The target is a DoxX family protein from Actinomycetes.

Target sequence: MSSHTAFPTDKISIAGTGLAIVGASHFVAPQAFAPITSPLFPDNTRAWTLRNGGAETAIGMALTDRRTRPIGWFGLAAYLGFLGFRALQAQR

Starting antibody Fv, numbered sequentially along each chain: VH: QVQLQESGPGLVEPSGTLSLTCAVSGGSIDRGAPWTWVRQTPGTGLEWIGEIRYTGKTNYNPSLKSRVTISVDKSKNQFSLKLSSVIAADTAAYYCARFDNSTQTLDYWGQGTLVTVSS VL: DIQMTQSPSSLSASVGDRVSITCRASQNIYTWLNWYQQKPGKAPKLLINAASTLQSGVPSRVSGSGSGTDFTLTISSLQSEDFATYYCQQIADDPFTFGQGTKVEIK

The predicted pose of the binder on its target:
């Protein structure tokens, strides 16, 4: 039995689903993510916890479906660039 | 470990200004989360007054915003509360506290100081 | 402002009793809720953050649960040091409001 089910199991779809779950988890237990969020977003940490969760959910979902994956890759690059910029500001 | 201690006059005349200082030891006011004032009365319970960040940025309870000023003195490792035009309802125990950004909690509190507004 | 309503306002209990205190928010606050214990003449002491996460040094008989608008603090077997007033606080939106408190008294 070498064939998979009807649900695709490629590596990018798996990673996208994982990211969407992590993103959605921000809305269930947002204080669990505050320690990760506060170093980059010391002002309005609570709001940024939810904003980052929403962004990660949307990007993860976009990566899961091959039709939306190019949008997902663009979104991920923009998000990581933004986080990198915030990290440089925090060092100052 | 961080320790906070309130100081200031315990008695203020009506229409005067309540002025308190919180001295921070065992940690630096230049780091971490907003520095917070909370008050407590039997009638209103615990009431968040406002906070100040090490940058000087403030955030105040809208119900008190017109009368409250919170300030920080980094060189003395202190932050302060001024409440103007006081009335009897401002009689309360006043606490300073640290808001920990990583846990989103008021994790260290001063012992509190009673301020009475009375003629 | 987000209103926080605690119930009951006071309760009488004996050592060994299971007690529960509820806190209701006027709107969804996810898990942005903290619990504090206060003894007479003392500052509040943080017990629980994120609705359910116990602080270091808090005994395991204390627990918190809930999300959204309804939250519960439970002490499974009340001890003499647990007689105090308990407050919930939301930190979802400014001003960060507290519940009115629940006084736990010895029966």
């Amino acid at each position: 039995m070498s064939s998979h089910t009807a649900f695709p199991t490629d590596k990018i779809s798996i990673a996208g689903t994982g990211l969407a779950i992590v993103g959605a988890s921000h809305f269930v237990a947002p204080q669990a993510f505050a320690p990760i969020t506060s170093p980059l977003f010391p002002d309005n940490t609570r709001a940024w916890t939810l904003r980052n969760g929403g962004a990660e959910t949307a990007i993860g979902m976009a990566l899961t479906d091959r039709r939306t994956r190019p949008i997902g890759w663009f979104g991920l690059a923009a998000y990581l660039g933004f986080l990198g910029f915030r990290a440089l500001q925090a060092q100052r | 470990q961080v320790q906070l201690q309130e100081s200031g006059p315990g008695l203020v005349e009506p229409s005067g200004t309540l002025s308190l200082t919180c001295a921070v030891s065992g940690g630096s006011i230049d780091r971490g989360a907003p520095w917070t004032w909370v008050r407590q009365t039997p009638g209103t319970g615990l009431e968040w007054i406002g906070e100040i960040r090490y940058t000087g940025k403030t955030n105040y309870n809208p119900s008190l915003k017109s009368r409250v000023t919170i300030s920080v003195d980094k060189s003395k490792n202190q932050f302060s509360l001024k409440l103007s035009s006081v009335i009897a309802a401002d009689t309360a125990a006043y606490y300073c506290a640290r808001f920990d950004n990583s846990t989103q909690t008021l994790d260290y509190w001063g012992q509190g100081t009673l301020v009475t507004v009375s003629s | 402002d987000i209103q926080m309503t605690q119930s009951p306002s006071s309760l009488s209990a004996s050592v060994g009793d299971r007690v529960s205190i509820t806190c209701r928010a006027s709107q969804n606050i996810y898990t942005w809720l903290n619990w504090y214990q206060q003894k007479p003449g003392k500052a509040p002491k943080l017990l629980i953050n994120a609705a359910s996460t116990l602080q270091s040094g808090v005994p395991s008989r204390v627990s918190g649960s809930g999300s959204g608008t309804d939250f519960t603090l439970t002490i499974s077997s009340l001890q003499s040091e647990d007689f105090a007033t308990y407050y919930c606080q939301q930190i979802a939106d400014d001003p960060f409001t507290f519940g009115q408190g629940t006084k736990v008294e010895i029966k």

All structures and binding changes here are computed predictions, not experimental observations.

The first candidate changes VH glutamine 104 to histidine. The glutamine lies against target Arg46 and hydrogen-bonds to it. What this replacement does to predicted binding is weaken it, so the starting design remains the reference. No reliable bound arrangement emerges, but a rigid imidazole may be unable to reproduce the flexible amide's hydrogen bond.

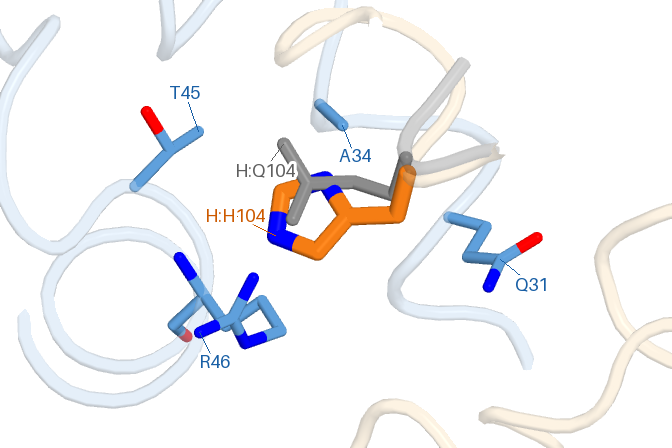
VH glutamine 104 (gray) to histidine (orange), overlaid on the earlier pose, with target Gln31, Ala34, Thr45 and Arg46 in blue. Here and below, any dashes link polar atoms that lie close in one sampled model; the text follows the consensus of the predictions, so the two can differ.

Next come VH serine 102 to leucine and VL asparagine 34 to arginine. The serine rests on target Pro35, and the asparagine grazes target Gln31. Predicted affinity is compromised, and the antibody's placement becomes uncertain. Either larger side chain could crowd the interface, but their effects cannot be separated.

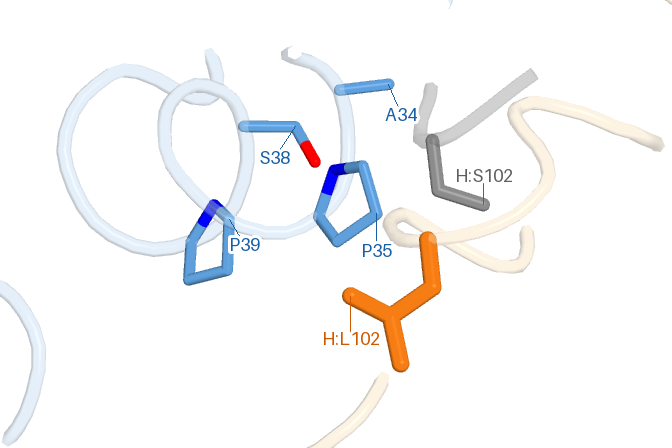
VH serine 102 to leucine, with target Ala34, Pro35, Ser38 and Pro39.

Another candidate pairs VH asparagine 101 to isoleucine with VL phenylalanine 96 to glutamine. The asparagine hydrogen-bonds to the backbone of target Pro42, while the phenylalanine leans on target Arg46. This variant is expected to bind about the same and is not kept. VH Ile101 meets target Ser38 and Pro42, VL Gln96 only brushes Arg46, and VH Lys57 gains a salt bridge to target Asp43. Gains and losses may cancel.

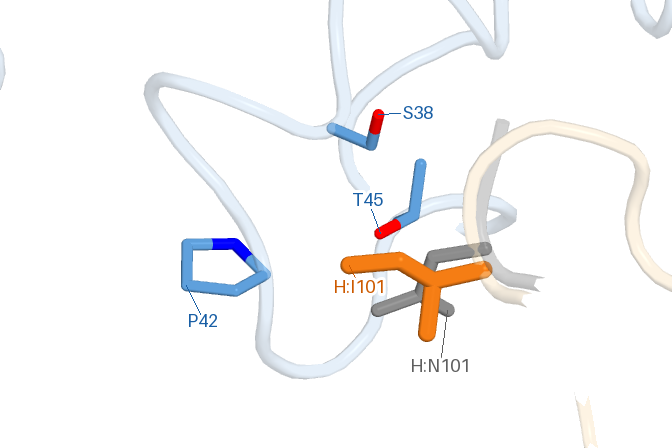
VH asparagine 101 to isoleucine, with target Ser38, Pro42 and Thr45.

Now take VH proline 34 to lysine with VL phenylalanine 96 to alanine. The proline has no stable target contact, and the phenylalanine sits against target Arg46. Modelled binding rises, and both replacements enter the reference. VH Lys34 hydrogen-bonds to the backbone of target Pro42 as VH Asn101 lets go of it, while VL Ala96 makes no lasting contact. VH Arg53 also settles against Pro42, and VH Lys57 pairs with target Asp43. These gains plausibly outweigh having Lys34's positive charge near Arg46, though neither replacement can be credited alone.

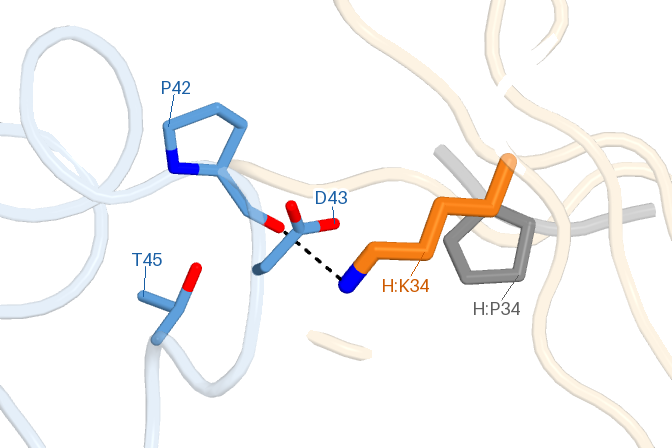
VH proline 34 to lysine, with target Pro42, Asp43 and Thr45.

VL aspartate 94 to glutamate lengthens a side chain that forms a salt bridge with target Arg46. What this does to computed binding is leave it about as it is, and the reference stands. Glutamate makes the same bridge, so either acid apparently reaches.

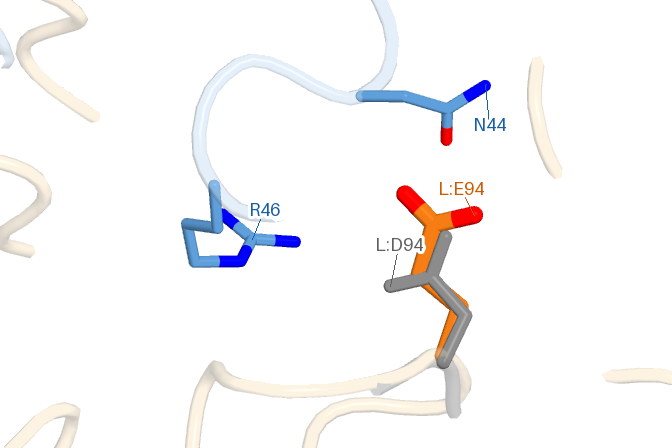
VL aspartate 94 to glutamate, with target Asn44 and Arg46.

The next pair is VH arginine 53 to tryptophan and VL alanine 50 to lysine. The arginine lies along target Pro42 and Asp43, forming a salt bridge with the latter. The alanine touches target Gln31 and hydrogen-bonds to it through its own backbone. Predicted affinity is severely compromised, with no dependable pose. Losing the charge pair could be responsible, as could forcing lysine into an alanine's space.

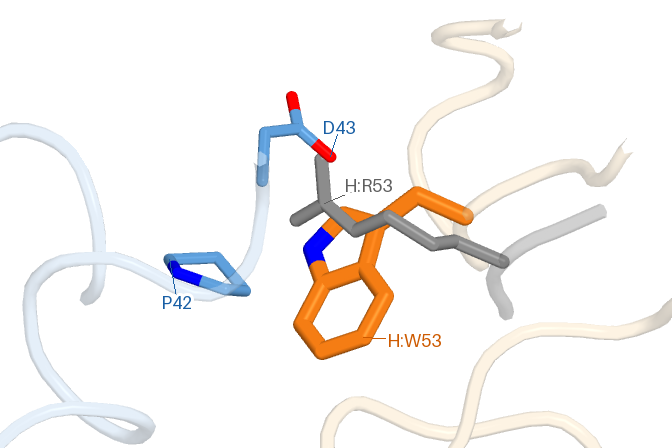
VH arginine 53 to tryptophan, with target Pro42 and Asp43.

VH asparagine 101 to histidine alters a residue that now only skims target Ala34, Ser38 and Pro42. This candidate is predicted to bind much like the reference, which stays. The ring rests on Ser38 and Pro42, but the closer contact seems to add little.

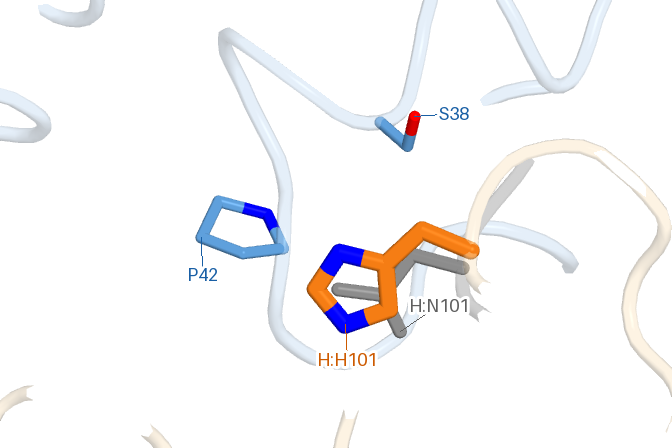
VH asparagine 101 to histidine, with target Ser38 and Pro42.

With VL aspartate 94 to tryptophan, a large aromatic replaces the acid paired with target Arg46. Modelled binding stays level, and the aspartate is retained. The tryptophan finds no consistent partner, while VH Lys34 gains contact with target Asp43. This particular salt bridge appears dispensable.

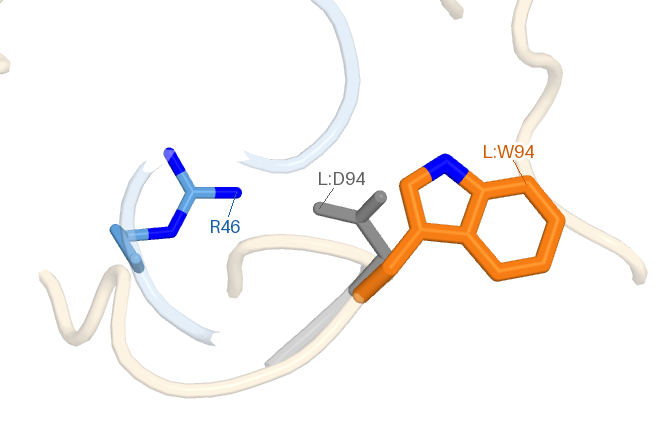
VL aspartate 94 to tryptophan, with target Arg46.

VH arginine 31 to threonine comes together with VL tyrosine 30 to tryptophan. The arginine just reaches target Ala90, and the tyrosine lies against target Leu50. The predicted effect is to leave binding much as it is, so neither is adopted. The threonine has no stable contact, and the tryptophan still covers Leu50, suggesting that another aromatic ring can do the tyrosine's job.

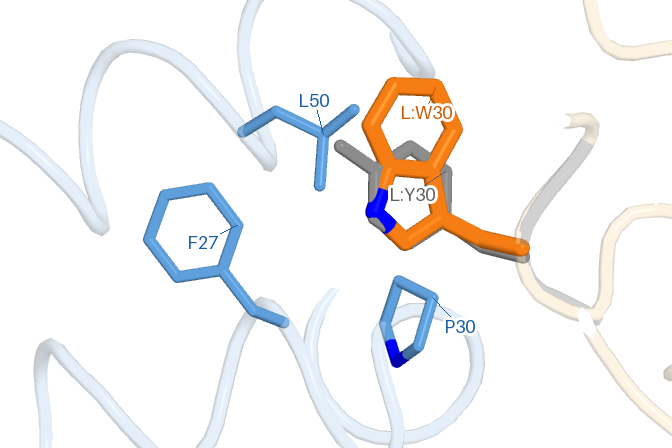
VL tyrosine 30 to tryptophan, with target Phe27, Pro30 and Leu50.

VL threonine 31 to serine removes a methyl group from a residue in light contact with target Pro30 and Gln31. Computed affinity is essentially unaltered, and the reference holds. The serine brushes target Val28 and Gln31, and VH Arg31 picks up a hydrogen bond to the backbone of target Arg92. The methyl probably contributes little.

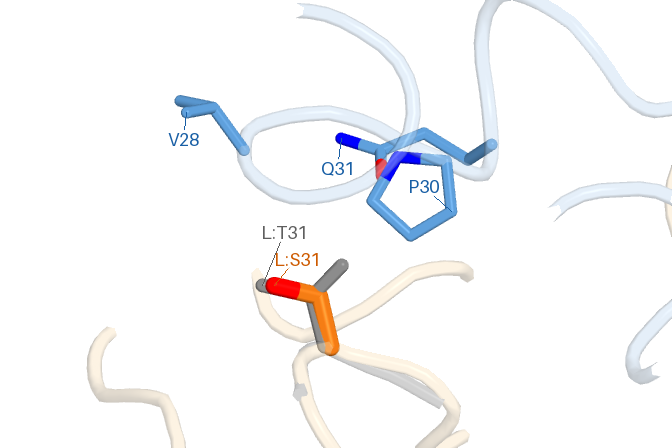
VL threonine 31 to serine, with target Val28, Pro30 and Gln31.

Consider VH lysine 57 to leucine alongside VH asparagine 101 to tyrosine. The lysine lies against target Asp43 in a salt bridge, and the asparagine grazes target Ala34, Ser38 and Pro42. This variant is expected to bind far worse and cannot be placed with confidence. Since VH 101 accepts histidine, the lost charge pair is a reasonable suspect, although tyrosine may simply be too large.

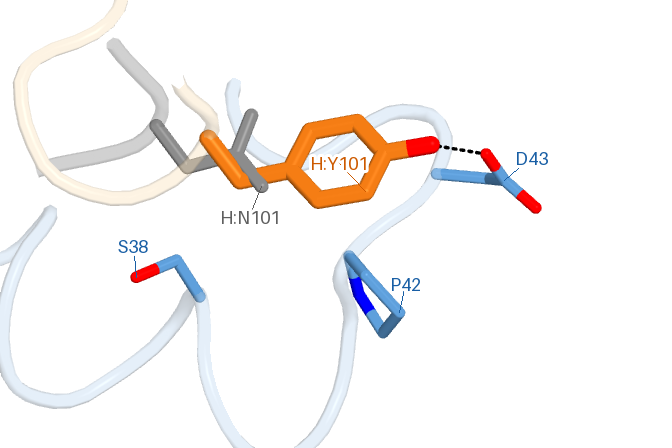
VH asparagine 101 to tyrosine, with target Ser38, Pro42 and Asp43.

The following candidate combines VL asparagine 49 to serine with VL alanine 92 to threonine. The asparagine, a framework residue, hydrogen-bonds to target Gln31, while the alanine scarcely meets target Arg46. Predicted binding holds steady, and neither replacement is carried forward. The serine loses the hydrogen bond and the threonine stays at the fringe of Arg46, so that bond seems not to be essential.

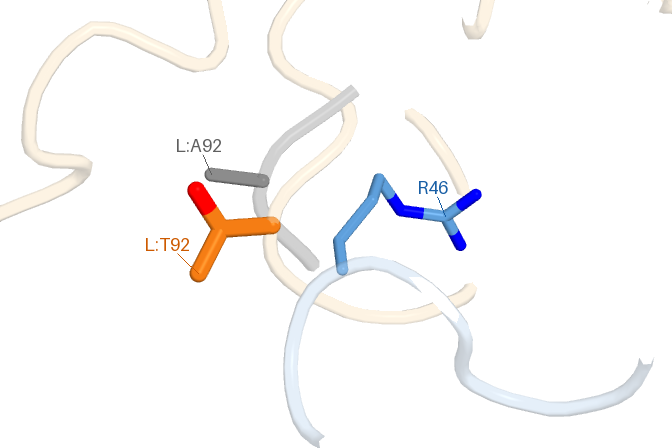
VL alanine 92 to threonine, with target Arg46.

VH glutamine 104 to glutamate swaps an amide for a carboxylate in CDR-H3. In the reference, the glutamine touches target Thr45 and hydrogen-bonds to target Arg46. What this does to predicted binding is strengthen it greatly, and the candidate becomes the reference. VH Glu104 forms a salt bridge with Arg46 and rests on target Ala34, while VL Trp32 gains contact with target Leu50. The likely advantage is that glutamate keeps glutamine's reach while adding a charge complementary to the arginine.

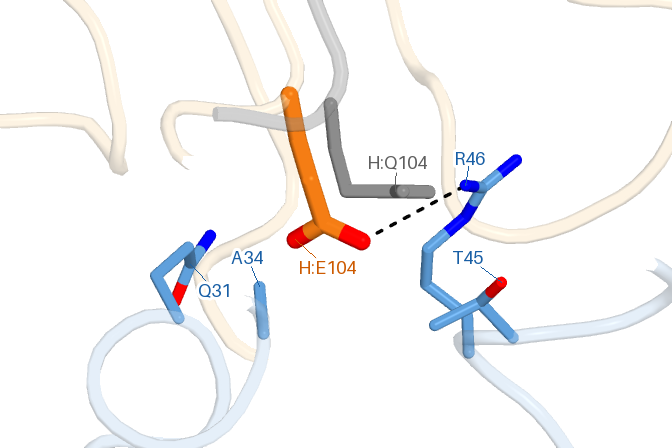
VH glutamine 104 to glutamate, with target Gln31, Ala34, Thr45 and Arg46.

VH glutamate 104 to tyrosine then puts a phenol where the acid meets target Ala34 and Arg46. Modelled affinity is badly compromised, and no trustworthy pose results. Like histidine earlier, tyrosine offers a ring without a negative charge, which probably suits neither the space nor the arginine.

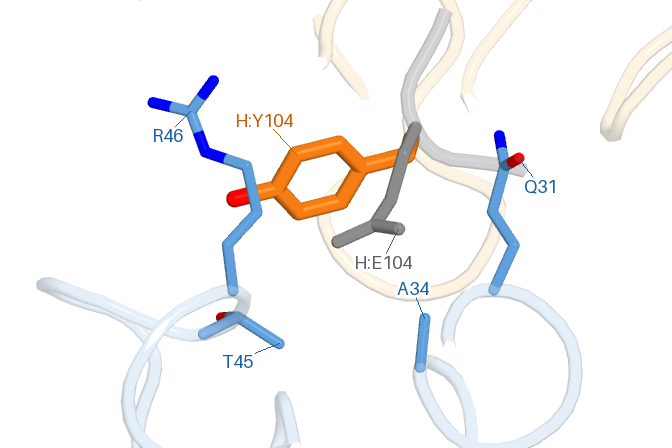
VH glutamate 104 to tyrosine, with target Gln31, Ala34, Thr45 and Arg46.

VH serine 102 to methionine enlarges a residue lightly touching target Gln31, Ala34 and Pro35. This candidate is predicted to bind far worse than the reference. Yet the methionine lies against Pro35 and VL Asp94 regains a salt bridge to target Arg46, so the contacts do not explain the loss. Together with the earlier leucine candidate, it suggests that bulk is unwelcome here.

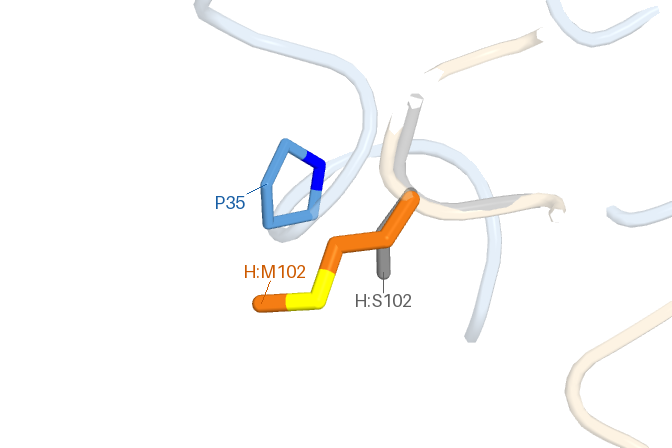
VH serine 102 to methionine, with target Pro35.

VH phenylalanine 99 to asparagine is paired with VL tyrosine 30 to leucine. The phenylalanine grazes target Arg46, and the tyrosine spans target Phe27 and Leu50. Computed binding drops sharply, leaving the bound geometry uncertain. Two aromatic rings go at once, and either might matter for packing or loop shape.

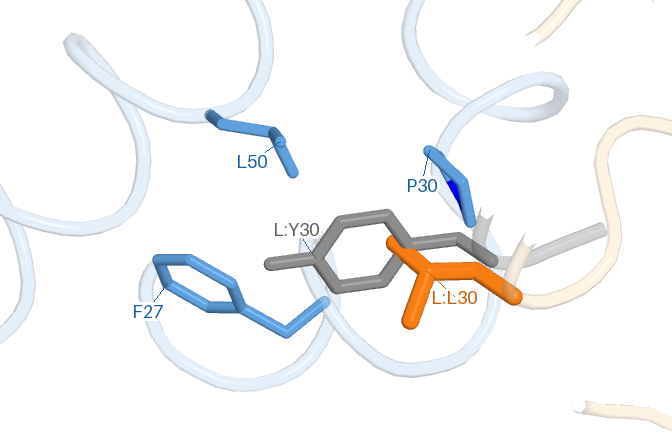
VL tyrosine 30 to leucine, with target Phe27, Pro30 and Leu50.

VL tyrosine 30 to asparagine changes only the residue covering target Phe27 and Leu50. Its predicted effect is to weaken binding greatly. The asparagine hydrogen-bonds to the backbone of Phe27 and touches target Pro30, but leaves Leu50, while VL Trp32 loses target Thr49. A small polar group apparently cannot stand in for a broad ring on this hydrophobic patch.

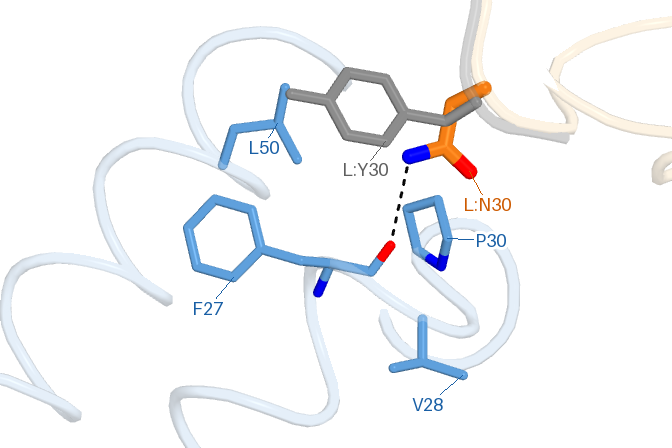
VL tyrosine 30 to asparagine, with target Phe27, Val28, Pro30 and Leu50.

The best design overall carries VH proline 34 to lysine, VH glutamine 104 to glutamate and VL phenylalanine 96 to alanine. It is predicted to bind far better than the start, with moderate confidence in the modelled interface.

Final sequence: VH: QVQLQESGPGLVEPSGTLSLTCAVSGGSIDRGAKWTWVRQTPGTGLEWIGEIRYTGKTNYNPSLKSRVTISVDKSKNQFSLKLSSVIAADTAAYYCARFDNSTETLDYWGQGTLVTVSS VL: DIQMTQSPSSLSASVGDRVSITCRASQNIYTWLNWYQQKPGKAPKLLINAASTLQSGVPSRVSGSGSGTDFTLTISSLQSEDFATYYCQQIADDPATFGQGTKVEIK

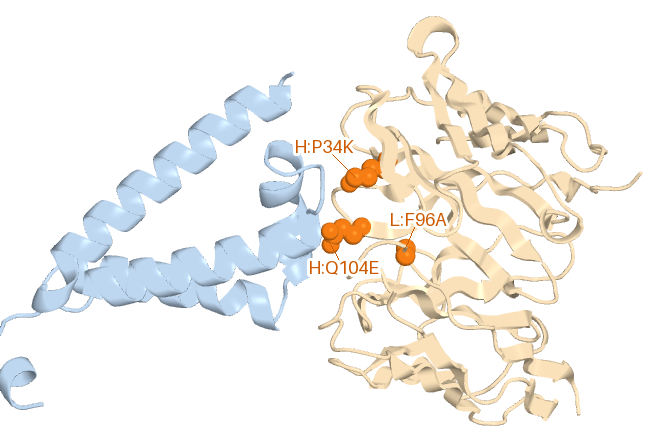
The whole final complex, with the target pale blue, the binder pale orange and the replaced side chains as orange spheres.

What the predictions favor most clearly is glutamate at VH 104, facing target Arg46, which is also held by VL Trp32 and the backbone of VL Ile91. Placement of the charge matters, since the acid at VL 94 appears optional. At the target's Pro42 and Asp43 loop, they favor long basic side chains: VH Arg53 and Lys57 for the salt bridges and VH Lys34 for the backbone hydrogen bond, although each was changed only alongside another residue. Over target Phe27 and Leu50 they favor an aromatic at VL 30, beside the broadly engaged VL Trp32.

Small residues look safest at VH 102 and, less certainly, at VL 50 against target Gln31, while VH 101 and VL 31, 49, 92 and 96 allow some variation. The predictions argue against rings at VH 104, bulk at VH 102, a small polar residue at VL 30, and removing the positive charges around target Asp43.